Antibody substitutions against a septum formation family protein

The target is a septum formation family protein from Humibacillus xanthopallidus.

Target sequence: MLYITVVDCSATHDAEVTLRALLTGTRKWPGDDAVDAAAEARCNAAFASYVGVPFEQSRLETDFYTTDRTGWSAGDRRLICLVYDPDNTSLTRSLRGSHL

Starting antibody Fv, with heavy (HC) and light (LC) chains each numbered sequentially: VH: QVQLVESGGGLVKPGGSLRLSCVSSGFESENAILSWVRQAPGGGLEWVANIYVKNGKIYYVDSVKGRFTSSRDNTKNSLFLQLNSLRAEDTGIYYCTRGFSKHDNWGQGTLVTVSS VL: DVVLTQSPLSLPVILGQPASISCRSSQSLLDSNGNTYLNWFQQRPGQSPRRLIYKLSNRISGVPERFSGSGSGTDFTLEISRVEAEDVGIYYCMQSFQGLHTFGQGTKVEIK

Modelled complex:
Amino acid sequence: MLYITVVDCSATHDAEVTLRALLTGTRKWPGDDAVDAAAEARCNAAFASYVGVPFEQSRLETDFYTTDRTGWSAGDRRLICLVYDPDNTSLTRSLRGSHL
Amino acid sequence: QVQLVESGGGLVKPGGSLRLSCVSSGFESENAILSWVRQAPGGGLEWVANIYVKNGKIYYVDSVKGRFTSSRDNTKNSLFLQLNSLRAEDTGIYYCTRGFSKHDNWGQGTLVTVSS
Amino acid sequence: DVVLTQSPLSLPVILGQPASISCRSSQSLLDSNGNTYLNWFQQRPGQSPRRLIYKLSNRISGVPERFSGSGSGTDFTLEISRVEAEDVGIYYCMQSFQGLHTFGQGTKVEIK
């Protein structure tokens, strides 16, 4: 599993956190597809607020980290949403409010 | 800044082998789908293999199962395709591609020619 | 495997006129969230393919508004509202639902 090093957005970075949240649901594992779909919905909403335009109208990309079946069974519901520029991994300014 | 560069194509006789490489740069996503796509001369595009980064599953088109094997080296940002028991119909340009949520990257392709 | 069937395979067009390409899938590409994993790609002569449309109808940033995707279930259409000279090339539908992705056969668009 890859991790994202957290730095100040004025320093060189390749992605920005748009949301830290908890997914909801029963104790039954919803399945990879359902978890990914829930993450996508939350991250698209967070993307629009963070960037200033809807995901579908942006040139930027989104990504996320979620728990798996083992984590879900243990009560882990964490979601981390990211935004990144697919053409530039050496950002030196924040994407917040960029309307890109 | 984001690049995919394929290498390893060439001329080989039927029954021979080649190893294709793809070196990538740019954002490393656990949700990315890495792929090999080929295009025969004058022909259409065909997905050869999909490699799902999140769970490591690899899917191959039926015509290459048992002959082609794809693998990754995360430490070098490299994707490989081992082509064994090559046939004339495997001739074509082989592209490396990386798919994200809506975008994808494509390399320039590397030519594989299988001929007597 | 999911089979995509395009029609027509060859499409001569007149500059400034609309053009339409159909794609039919052997199975539904719809997930439980209502997303349809049908994409349209363009390949200009001598170039790598590029994505124009993802998830049925969403244009990739920088793709002209004259391109639009539509459809439902298993029947899909790419429309070019007013064909321009730069639109010459081969267009592919592509499914990215699950497992191995697949392309349609391609539709060659040429100016008459």

All structures and binding outcomes here are computed predictions rather than measurements.

Design 1. Would LC p.Tyr54Met be a predicted gain or loss for binding? Result: a large loss. This framework tyrosine only grazes the target's helical Phe55 and Glu56, yet methionine leaves the antibody without a reliable pose. Such light contact does not explain the drop; perhaps the ring supports neighbouring antibody loops.

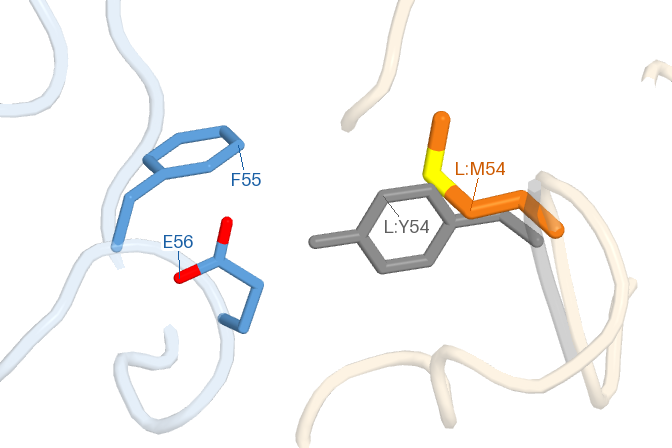
LC p.Tyr54Met laid onto the earlier pose near target Phe55 and Glu56, with the old side chain gray, the new orange and target residues blue. In every panel, a dashed line is a polar contact in that particular model; the text follows the consensus of the predictions, so the two can differ.

Design 2. Would HC p.Lys102Val strengthen the modelled grip? Result: no, it weakens it greatly. In CDR-H3, lysine rests against target Phe55 and hydrogen-bonds to the backbone of Phe55, Ser58 and Leu60, while its own backbone bonds to Glu61. With valine, no dependable pose emerges, probably because a short, nonpolar branch cannot replace lysine's reach and amino group.

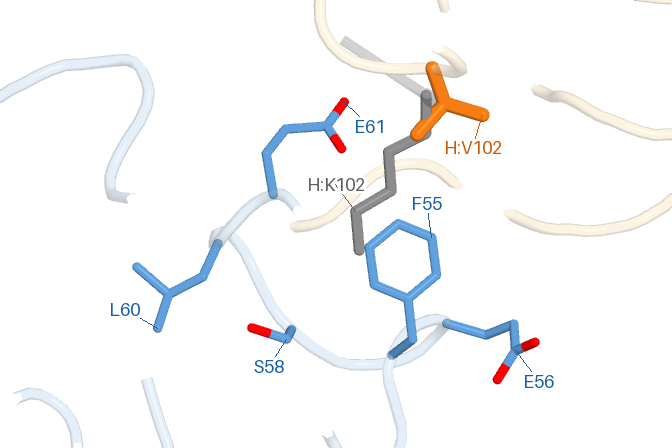
HC p.Lys102Val laid onto the earlier pose near target Phe55, Ser58, Leu60 and Glu61.

Design 3. Where is HC p.Glu30Phe predicted to stand relative to the incumbent, still the starting antibody? Result: ahead, and it is carried forward. This CDR-H1 glutamate touches only target Tyr65. Phenylalanine also contacts Leu2, Ile4, Asp63 and Leu82, and its backbone bonds to Asp63. Covering this largely hydrophobic patch, with one less charge beside Asp63, likely outweighs the reshuffling of CDR-H3 contacts.

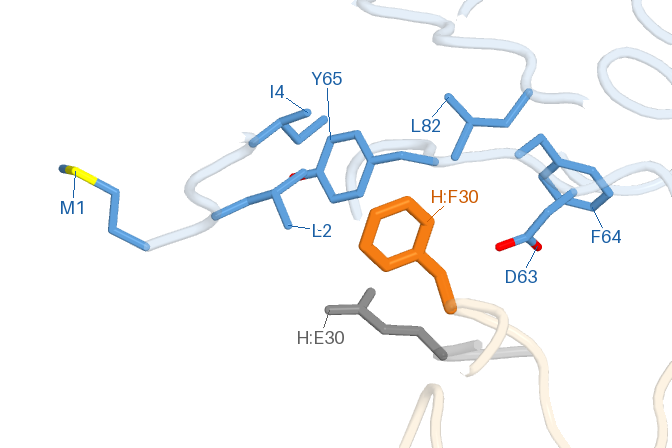
HC p.Glu30Phe among target Leu2, Ile4, Asp63, Tyr65 and Leu82.

Design 4. Is HC p.His103Tyr an expected gain or loss? Result: a heavy loss. The CDR-H3 histidine lies against target Glu61 and Pro86, bonding to Asp87 and, through its backbone, to Glu61. The tyrosine variant has no trustworthy pose, so its contacts are unknown, but the longer ring may not fit here.

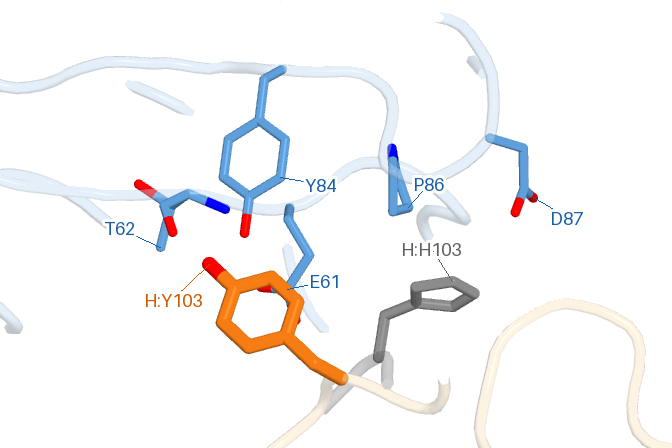
HC p.His103Tyr laid onto the earlier pose near target Glu61, Pro86 and Asp87.

Design 5. Would HC p.Phe100His tighten predicted binding? Result: yes, and it becomes the incumbent. Phenylalanine at this CDR-H3 position contacts target Phe64. Histidine instead sits against Glu61 and Tyr84 and bonds to the Thr62 backbone. HC Val2 also gains a backbone-to-backbone bond with target Asp87 and contact with Asn88. A ring that can hydrogen-bond seems better suited to this acidic strand.

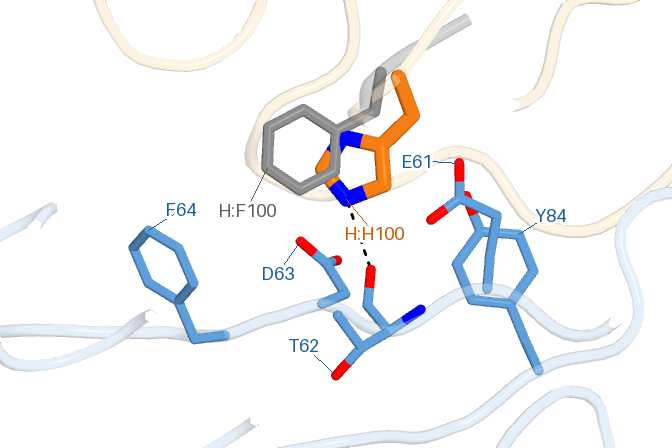
HC p.Phe100His beside target Glu61, Thr62, Phe64 and Tyr84.

Design 6. Where does HC p.Gly26Thr stand against the incumbent in predicted binding? Result: far behind. The CDR-H1 glycine just brushes target Thr89, and threonine makes fuller contact. However, HC Val2 loses its Asp87 bond and Asn88 contact, and HC Phe27 leaves target Ala15. Although HC Phe30 finds extra partners, a side chain here appears to disturb the surrounding fit.

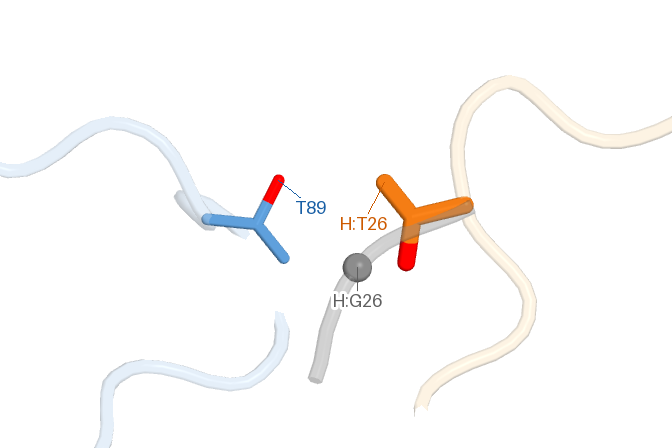
HC p.Gly26Thr next to target Thr89.

Design 7. Would HC p.His103Thr bring a computed gain or loss? Result: a loss. Threonine keeps the backbone bond to target Glu61 and the contacts with Glu61 and Pro86, but trades histidine's Asp87 bond for another to Glu61. With both tyrosine and threonine falling short, histidine's particular size and bonding geometry seem to matter.

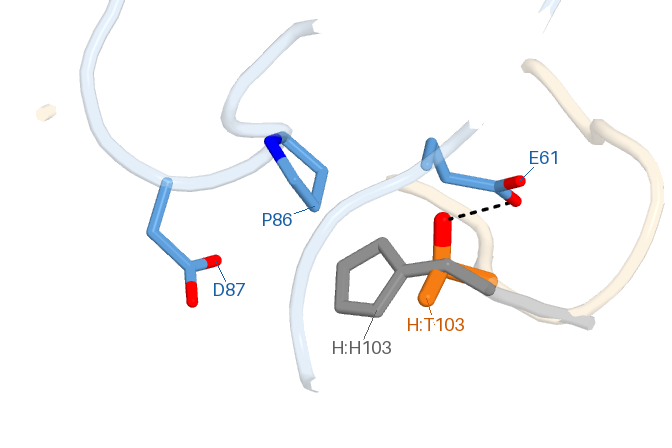
HC p.His103Thr near target Glu61, Pro86 and Asp87.

Design 8. Is LC p.Ser61Gln expected to strengthen the grip? Result: no, binding stays roughly where it was. The CDR-L2 serine touches target Arg59, and the longer glutamine reaches Ser58 too. It adds no hydrogen bond, and a little more contact with this loop apparently counts for little. Serine stays.

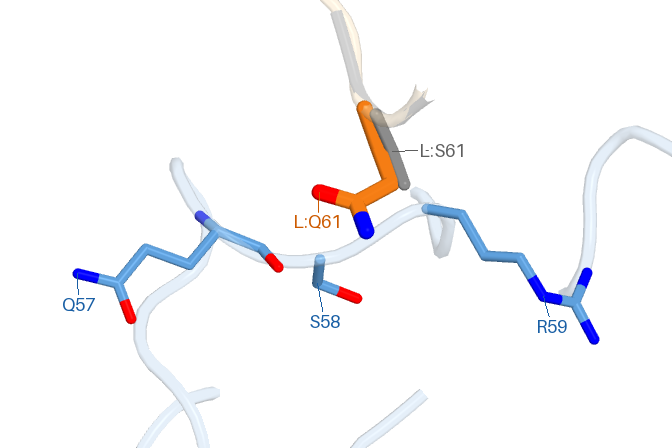
LC p.Ser61Gln beside target Ser58 and Arg59.

Design 9. Where do the predictions place HC p.Phe30Arg? Result: behind the incumbent. Arginine retains the backbone bond to target Asp63 and contact with Tyr65, but gives up Leu2, Ile4 and Leu82. New bonds from HC His100 to target Glu61 and HC Asn105 to target Asp87 do not compensate. Hydrophobic coverage evidently matters more here than positive charge near an acid.

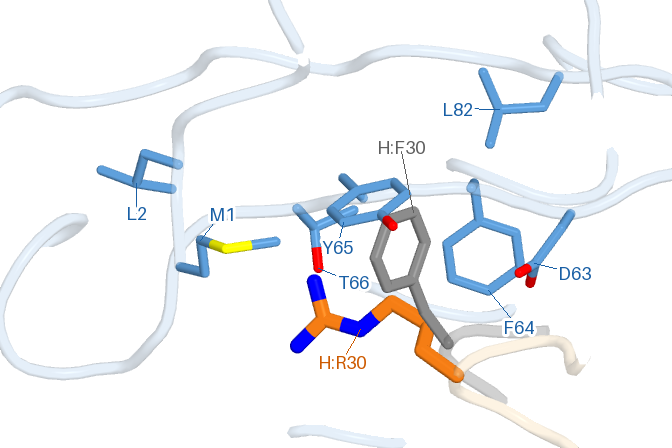
HC p.Phe30Arg near target Leu2, Asp63, Tyr65 and Leu82.

Design 10. Is HC p.Ser29Asp a modelled gain or loss? Result: a loss. This CDR-H1 serine bonds to target Asp63 and touches Tyr84. Aspartate bonds to Tyr84 instead and places its negative charge close to Asp63, while HC Val2 loses hold of target Asp87 and Asn88. Replacing a hydrogen bond with repulsion is the likely cost.

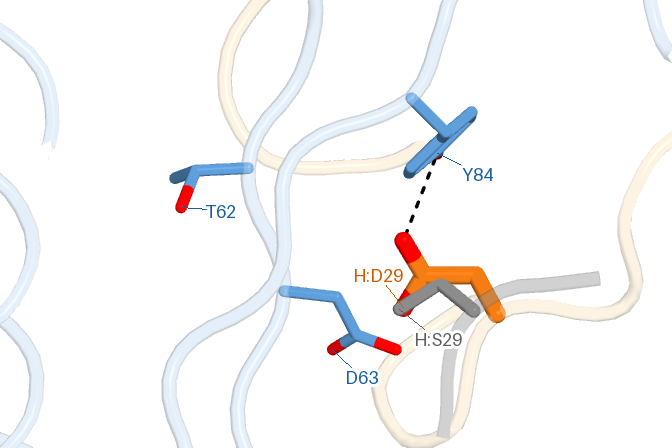
HC p.Ser29Asp beside target Asp63 and Tyr84.

Design 11. Would HC p.Phe27Tyr improve the predicted hold? Result: yes, and it is kept. Tyrosine preserves this CDR-H1 ring's contacts with target Asp14, Ala15, Asp63 and Tyr84, and adds a hydrogen bond to Asp63. Nearby, HC His100 switches its bond from the target's Thr62 backbone to Tyr84, and HC Lys102 loses its bond to target Leu60. The benefit plausibly comes from adding a hydroxyl donor without sacrificing the ring's packing.

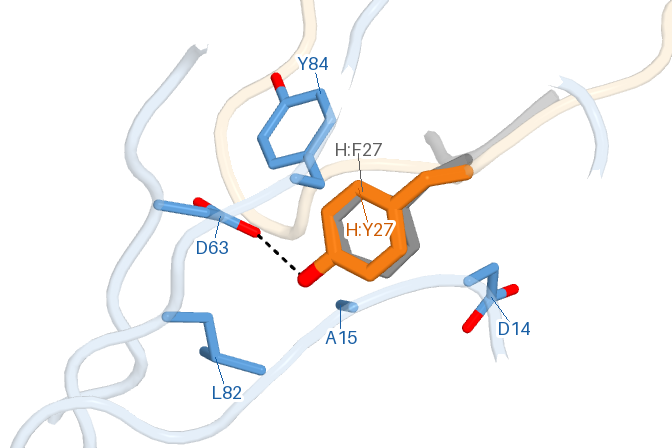
HC p.Phe27Tyr among target Asp14, Ala15, Asp63 and Tyr84.

Design 12. How does LC p.Asn33Ser compare with the incumbent in computed binding? Result: about level, so it is not adopted. The CDR-L1 asparagine skims the target's helical Asp33 and Ala37; serine skims only Ala37. LC Lys55 gains a salt bridge to target Glu40 without evident benefit. This edge seems to contribute little.

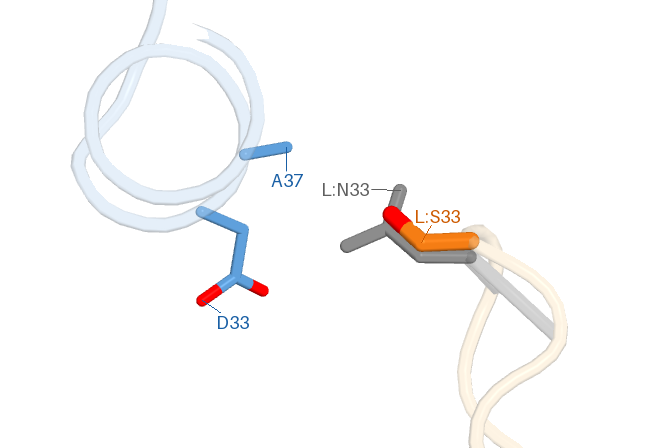
LC p.Asn33Ser near target Asp33 and Ala37.

Design 13. Would HC p.Asn31His be a predicted gain or loss? Result: neither, and asparagine remains. Both residues at this CDR-H1 position bond to target Asp63 and lean on Phe64, though histidine lacks asparagine's bond to the Phe64 backbone. That bond may be dispensable, or the ring may make up for it.

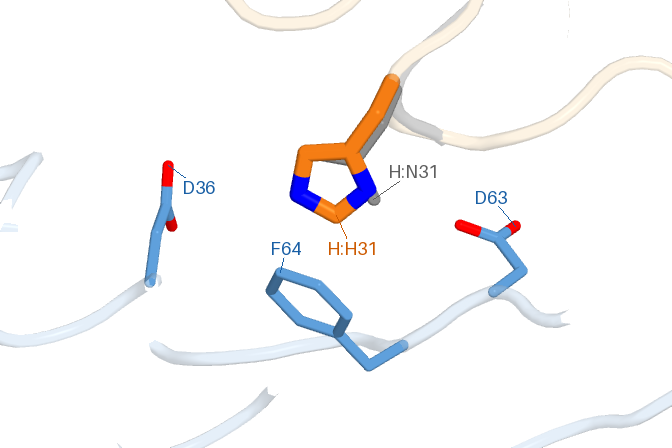
HC p.Asn31His beside target Asp63 and Phe64.

Design 14. Would HC p.Phe30Ile strengthen modelled binding? Result: no, it weakens the grip. Isoleucine touches only target Tyr65, losing Leu2, Ile4, Leu82 and the backbone bond to Asp63. Hydrophobicity alone seems insufficient: like glutamate and arginine, isoleucine fails to span the patch that phenylalanine's broad ring covers.

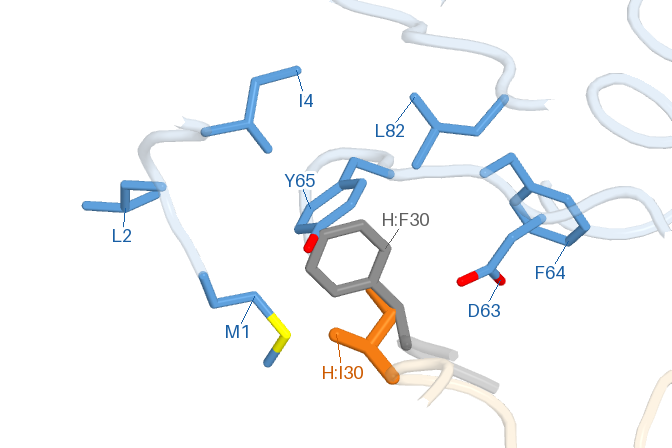
HC p.Phe30Ile near target Leu2, Ile4, Asp63, Tyr65 and Leu82.

Design 15. Where is HC p.Gly26Arg expected to stand? Result: far behind the incumbent. Glycine merely brushes target Asn88 and Thr89, whereas arginine contacts Tyr84 and Thr89 and bonds to the Asp85 backbone. Despite further new bonds elsewhere, the losses seen with threonine recur: HC Val2 from target Asp87 and Asn88, and HC residue 27 from target Ala15. Two unlike side chains causing the same disruption suggest a need for glycine's small size or backbone freedom.

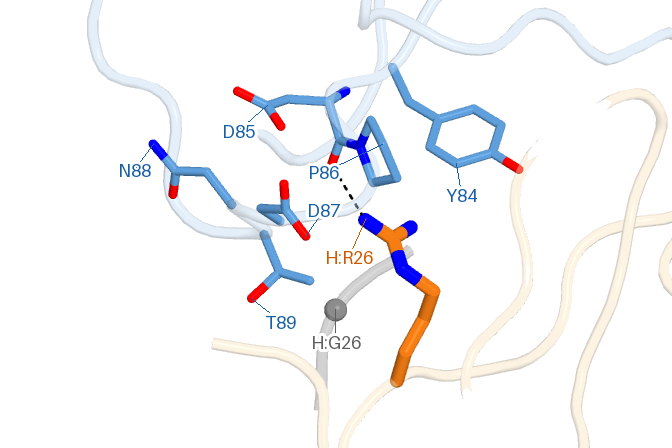
HC p.Gly26Arg beside target Tyr84, Asp85, Asn88 and Thr89.

Design 16. Does HC p.Ser101Gly give a computed gain or loss? Result: a loss. The CDR-H3 serine bonds through its backbone to target Glu61, which glycine hardly reaches. Neighbouring contacts rearrange, and the bonds from HC Val2 to target Asp87 and HC His100 to target Tyr84 disappear. Glycine has the same backbone atoms, so added flexibility may be what unsettles the loop.

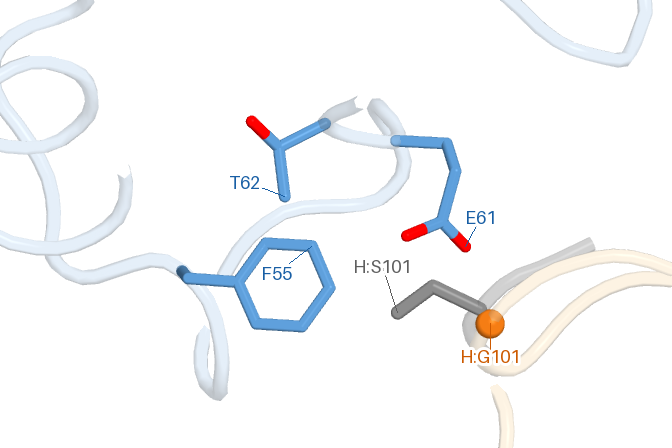
HC p.Ser101Gly near target Phe55, Glu61 and Thr62.

The best overall is design 11, combining HC p.Glu30Phe, p.Phe100His and p.Phe27Tyr. It has a confidently modelled interface and is predicted to bind far better than the starting antibody.

Final sequence: VH: QVQLVESGGGLVKPGGSLRLSCVSSGYESFNAILSWVRQAPGGGLEWVANIYVKNGKIYYVDSVKGRFTSSRDNTKNSLFLQLNSLRAEDTGIYYCTRGHSKHDNWGQGTLVTVSS VL: DVVLTQSPLSLPVILGQPASISCRSSQSLLDSNGNTYLNWFQQRPGQSPRRLIYKLSNRISGVPERFSGSGSGTDFTLEISRVEAEDVGIYYCMQSFQGLHTFGQGTKVEIK

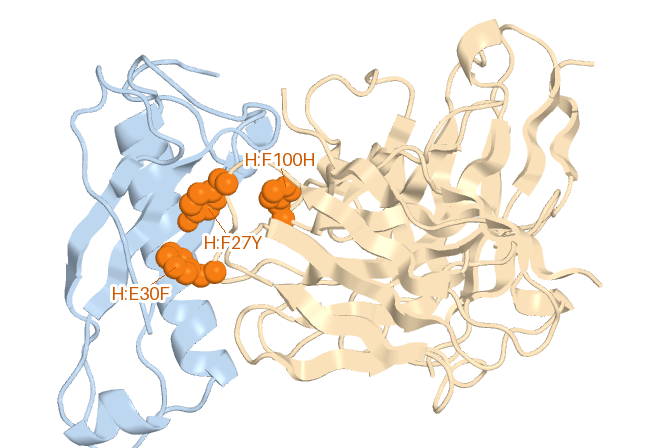
The final complex, with the target pale blue, the antibody pale orange and side chains that differ from the start as orange spheres.

For this target, the predictions favor an interface carried by CDR-H1 and CDR-H3 along the strand from Glu61 to Tyr65. In CDR-H1, they favor a broad aromatic ring at HC 30 over target Leu2, Ile4, Tyr65 and Leu82, and hydrogen-bond donors around target Asp63: HC Tyr27, Ser29, and asparagine or histidine at 31. In CDR-H3, they favor histidines at HC 100 and 103 near target Glu61 and Pro86, Ser101 holding its backbone against target Glu61, and Lys102 reaching the target backbone at Phe55 and Ser58.

They disfavor negative charge beside target Asp63, smaller or charged residues at HC 30, and a flexible glycine at HC 101. HC Gly26 and LC Tyr54 are best preserved despite their faint contacts, whereas LC 33 and 61 tolerate the polar replacements tried with little predicted change.